# Nanobody replacements against a NifU C-terminal domain-containing protein

The target is the NIF system FeS cluster assembly NifU C-terminal domain-containing protein from Actinomycetes.

Target sequence: MSAATDGPVIDQALSSFSDMMAADGYVLSWTPAEAESIVVRIDATPEACADCLVPAPVMQAIMTQALAETPYSVDHVVLPSEAAHG

Starting nanobody, the first template: QWQLVESGGGLVQAGGSLRLSCTASGFTSTILLMGWYRQTAGNEREWVALIVLGLPIMYADSVKGRFTISRDNAKNTVYLQMNSLKPEDTAVYYCTALSLTADGIFSMYWGQGTPVTVSS

All structures and outcomes described here are computational predictions, and none has been tested by experiment.

## M58F + F106P

Binder M58, in CDR2, rests on target P55. Binder F106, in CDR3, contacts target F17, M20, I62 and A66 and hydrogen-bonds through its backbone to target S16. If M58F + F106P is made, predicted binding becomes far worse. No reliable complex emerges. Proline may disrupt the backbone bond, although the two replacements are not separated.

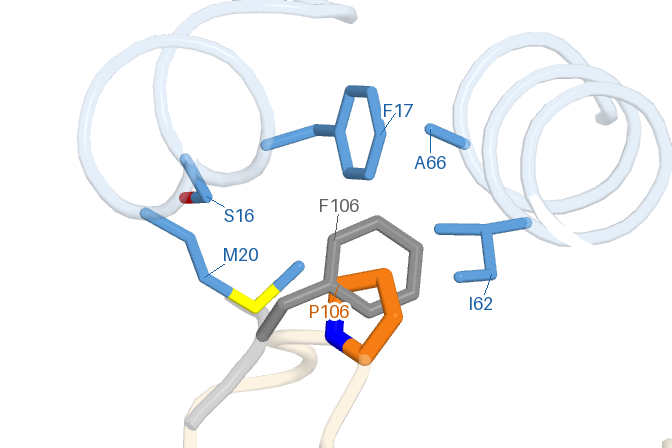
F106P beside target S16, F17, M20, I62 and A66, with the old side chain gray, the new one orange and target residues blue. Throughout, dashed lines are the polar contacts of just the one model drawn; the text goes by what most predictions agree on, which may be fewer bonds.

## F106L

This mutant changes only binder F106, whose ring lies against target F17, M20, I62 and A66. The takeaway for F106L is that predicted binding improves, and it becomes the template. Leucine keeps the backbone bond and contacts target S16, F17, M20 and I62, giving up A66. A smaller aliphatic group probably fits this largely nonpolar helical surface more comfortably.

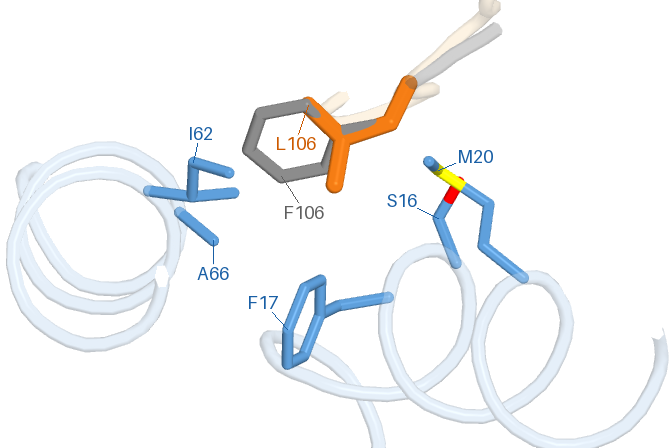
F106L with target S16, F17, M20, I62 and A66.

## L32Q + L50V

Binder L32, in CDR1, lies against target Q65, while binder L50, in CDR2, grazes target V54, P55 and V58. For L32Q + L50V, the computed call is far worse. The binder cannot be placed with confidence. Added polarity at 32 or shorter reach at 50 could each weaken packing.

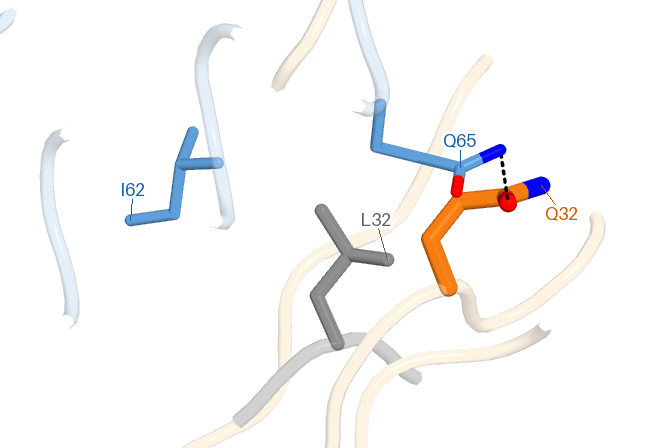
L32Q with target I62 and Q65.

## L55M + L106Q

Binder L55, in CDR2, covers target P57, V58 and A61, and binder L106 meets target S16, F17, M20 and I62. With L55M + L106Q, the nanobody is expected to bind far less well. Its position on the target becomes uncertain. Burying a polar amide seems costlier than exchanging leucine for methionine, but neither is tried alone.

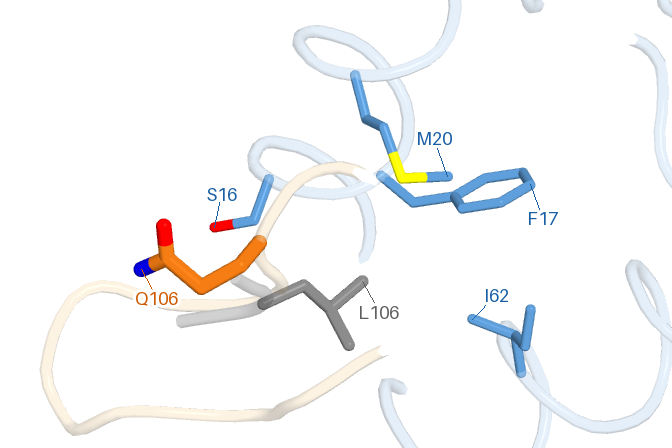
L106Q with target S16, F17, M20 and I62.

## S99A + L106F

Binder S99, in CDR3, has no lasting target contact, whereas binder L106 sits against target S16, F17, M20 and I62. The upshot of S99A + L106F is that modelled binding deteriorates. A99 makes no stable contact either, and the restored ring keeps leucine's partners while regaining target A66. This agrees with the earlier preference for leucine, although S99A may contribute. Touching more residues need not mean fitting better.

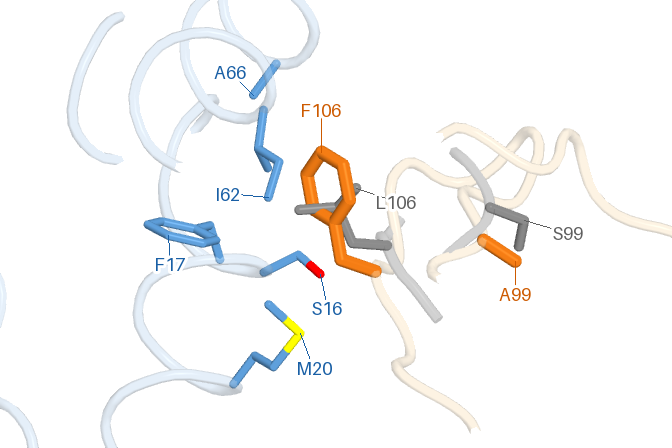
L106F and S99A with target S16, F17, M20, I62 and A66.

## M58A + L106Y

This mutant shortens binder M58, which touches target P55, and enlarges binder L106, beside target F17, M20 and I62. The predicted verdict on M58A + L106Y is far worse. No dependable binding geometry is found. Alanine may leave a gap, or tyrosine may force a bulky ring and hydroxyl into nonpolar surroundings.

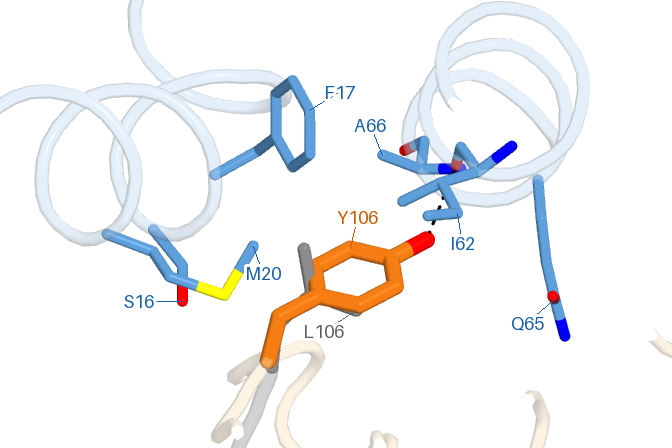
L106Y with target S16, F17, M20, I62, Q65 and A66.

## L32P

Proline replaces binder L32, which leans on target Q65. If L32P is introduced, the nanobody is predicted to bind much more poorly. The complex is no longer well defined. Proline restricts the backbone and lacks leucine's reach, so it may both distort CDR1 and remove the contact.

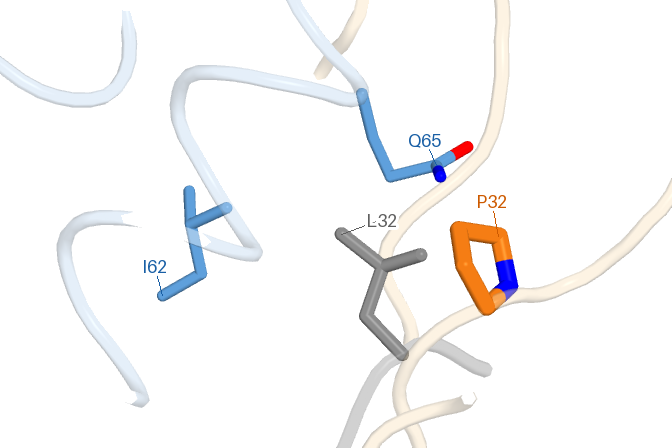
L32P with target I62 and Q65.

## L32I + V52Y

Binder L32 contacts target Q65, and binder V52, in CDR2, contacts target V58. The takeaway for L32I + V52Y is a steep decline in predicted binding. No trustworthy arrangement is obtained. Tyrosine could crowd a space suited to valine, whereas isoleucine preserves leucine's size, but the pairing leaves the cause open.

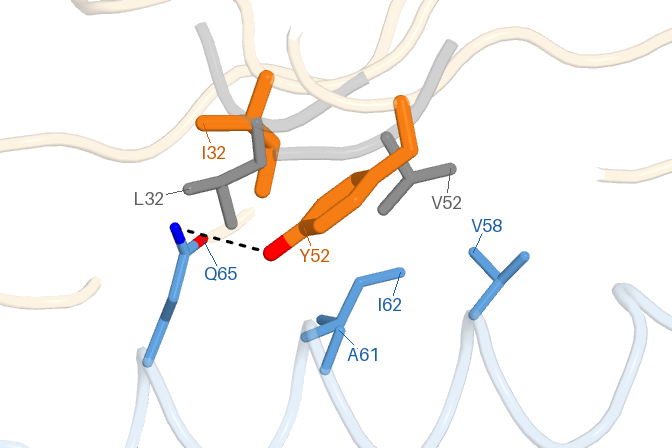
V52Y and L32I with target V58, A61, I62 and Q65.

## L32Y + L106D

The replacements affect binder L32, next to target Q65, and binder L106, next to target S16, F17, M20 and I62. For L32Y + L106D, the modelled call is much worse. The binder has no convincing placement. Stripping water from aspartate in a nonpolar site is probably costly, and tyrosine may be too large for position 32.

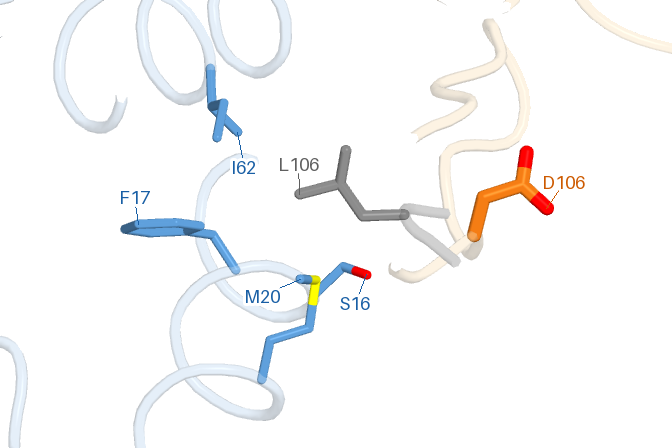
L106D laid onto the template's pose, with target S16, F17, M20 and I62.

## S107G

Binder S107 follows L106 in CDR3 and makes no persistent target contact. If S107G is made, binding is expected to be far weaker. The prediction settles on no clear pose, and direct contacts do not explain the loss. Glycine may loosen the backbone that presents binder L106.

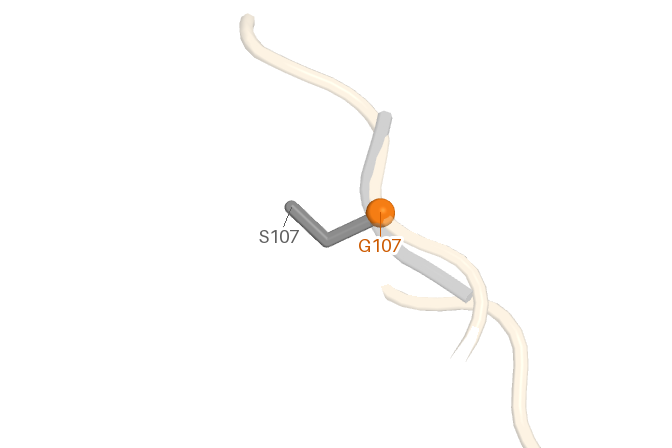
S107G laid onto the template's pose, with no target residue near enough to draw.

## L50Q

Glutamine replaces binder L50, which only brushes target V54, P55 and V58. The result for L50Q is that computed binding deteriorates sharply. No reliable interface remains to inspect. These nonpolar neighbours offer an amide few hydrogen-bond partners, suggesting that even a light contact can require hydrophobic character.

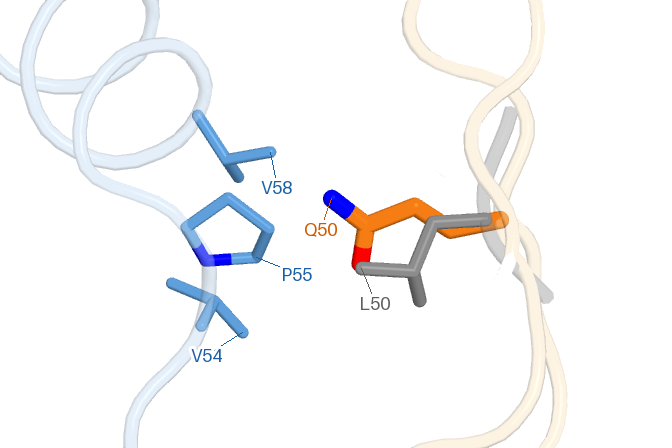
L50Q laid onto the template's pose, with target V54, P55 and V58.

## L100R + L106F

In CDR3, binder L100 rests against target Q65, and binder L106 against target S16, F17, M20 and I62. The predicted verdict on L100R + L106F is far worse. The binding mode is unresolved. Because other designs with F106 keep a defined pose, the long, charged arginine is the likelier cause, though it is not isolated.

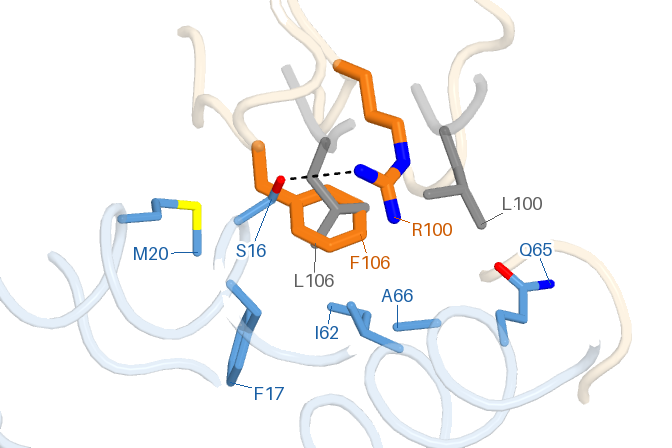
L106F and L100R with target S16, F17, M20, I62, Q65 and A66.

## L32F

An aromatic ring replaces binder L32 at its contact with target Q65. With L32F, the nanobody is predicted to bind far less well. F32 still touches Q65, but binder L98 loses target M20, binder L100 loses target Q65, and binder L106 no longer presses against target S16. The extra bulk in CDR1 appears to unseat CDR3.

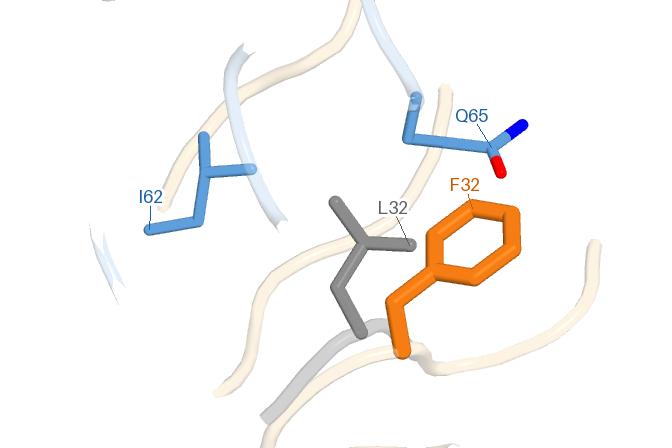
L32F with target I62 and Q65.

## L106R

Arginine replaces binder L106 among target S16, F17, M20 and I62. The takeaway for L106R is that predicted binding falls steeply. No credible docked arrangement results. The site seems unsuited to a long, charged side chain, in line with the mutants carrying glutamine or aspartate here.

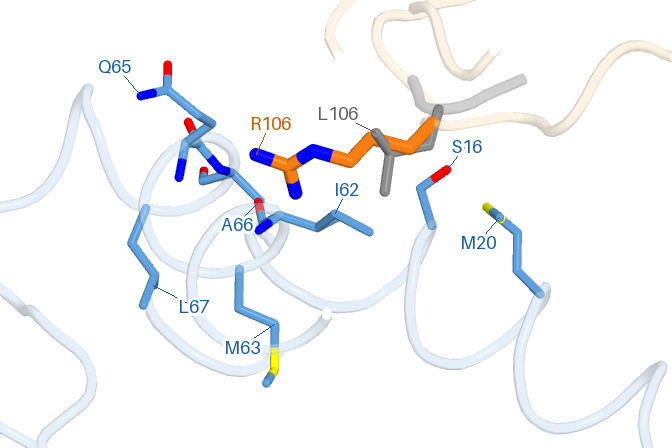
L106R laid onto the template's pose, with target S16, M20, I62, M63, Q65, A66 and L67.

## P56G + M58V

In CDR2, binder P56 has no consistent target contact, and binder M58 lies on target P55. For P56G + M58V, the computed call is better, and both replacements join F106L in the template. Binder V58 now meets the target's own V58, G56 makes no lasting contact, and binder L55 loses target A61. Glycine may let the loop adjust around the compact valine, but neither replacement can be credited separately.

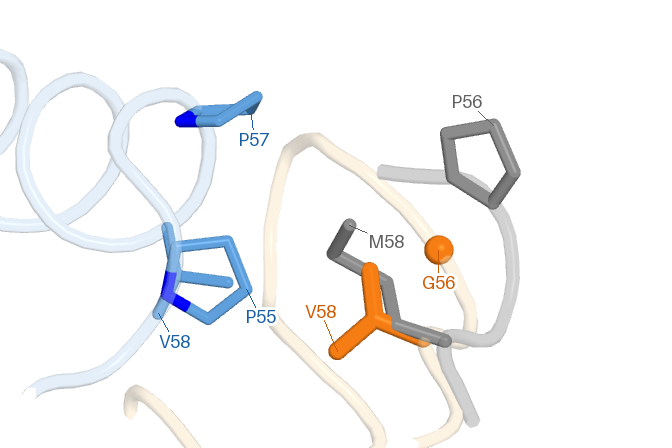
M58V and P56G with target P55, P57 and V58.

## V58Y + S107G

Binder V58 touches target V58, while binder S107 has no regular partner on the target. If V58Y + S107G is made, modelled binding becomes far worse. Y58 spreads across target P55, P57 and V58, and G107 gains no contact, so the contacts alone do not account for the decline. S107G is harmful by itself in the previous template and may be so again, leaving tyrosine's effect uncertain.

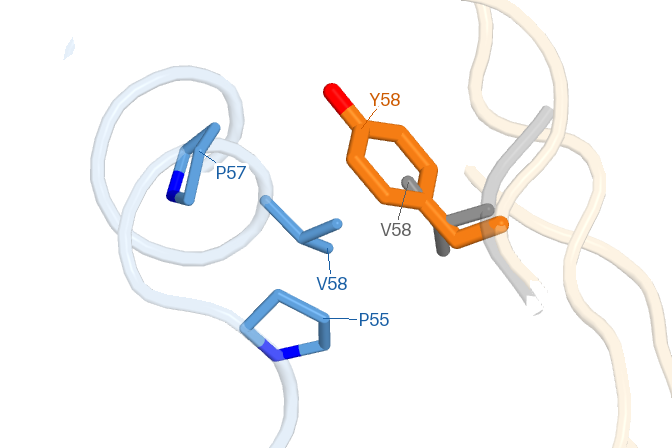
V58Y with target P55, P57 and V58.

## L32I + L53E

Binder L32 contacts target Q65, and binder L53, in CDR2, skims target A61 and Q65. The upshot of L32I + L53E is that predicted binding improves, and both replacements enter the template. I32 and E53 keep their predecessors' contacts. Elsewhere, binder L33 gains target I62, and binder R45 recovers the salt bridge to target D24 seen in the starting design. Binder L106 loses its packing against target S16 and M20 but retains the backbone bond.

Isoleucine may subtly reseat CDR1 without adding bulk, while glutamate can probably stay hydrated at the interface edge. Their contributions are not separated, but the tolerance of I32 here points toward V52Y as the problem in the earlier pair.

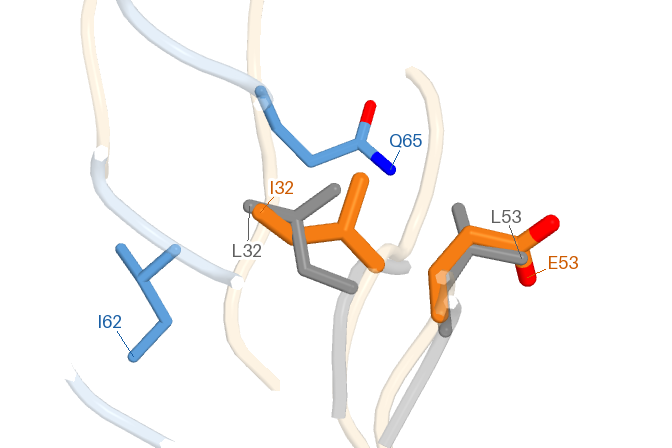
L32I and L53E with target I62 and Q65.

## L32I + L53E + P56G + M58V + F106L

The best design overall combines these replacements. It has a confidently modelled interface and is predicted to bind far better than the starting nanobody.

Final sequence: QWQLVESGGGLVQAGGSLRLSCTASGFTSTIILMGWYRQTAGNEREWVALIVEGLGIVYADSVKGRFTISRDNAKNTVYLQMNSLKPEDTAVYYCTALSLTADGILSMYWGQGTPVTVSS

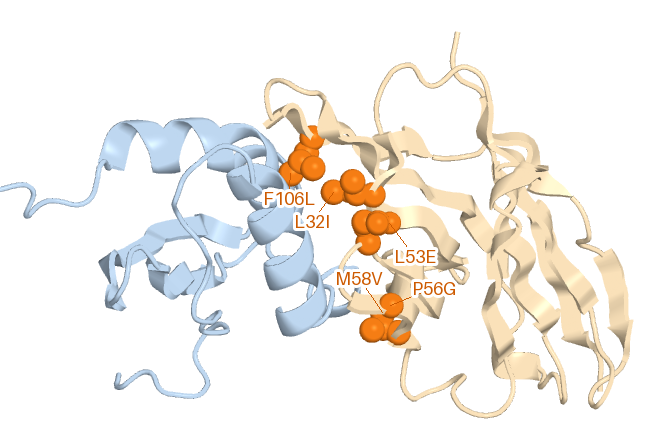
The whole final complex, with the target pale blue, the binder pale orange and side chains that differ from the start as orange spheres.

The predictions favor a largely aliphatic binding surface with moderately sized side chains. In CDR3, binder L106 contacts target F17 and I62 and bonds through its backbone to target S16. Binder L98 and M108 cover target M20, binder L98 and L33 meet target I62, and binder I32 and L100 lie against target Q65. In CDR2, binder L50, V52, L55 and V58 cover the nonpolar stretch formed by target V54, P57 and V58. Glycine at binder 56 and glutamate at binder 53 are favored within their respective pairs.

The framework also contributes, although no mutant probes it. Binder W47 lies on target V54 and P55 and hydrogen-bonds to the backbone of target L53, while binder R45 pairs with target D24. Binder E46 remains near the like-charged target D51.

The predictions argue against proline or phenylalanine at binder 32, glutamine at 50 and glycine at 107. Tyrosine at 52 and arginine at 100 are suspect on paired evidence only. At binder 106, they favor leucine over phenylalanine and disfavor arginine, and every mutant with another polar residue or proline there also fares poorly. Overall, they favor snug hydrophobic packing, with charge kept at the edge or matched by an opposite charge.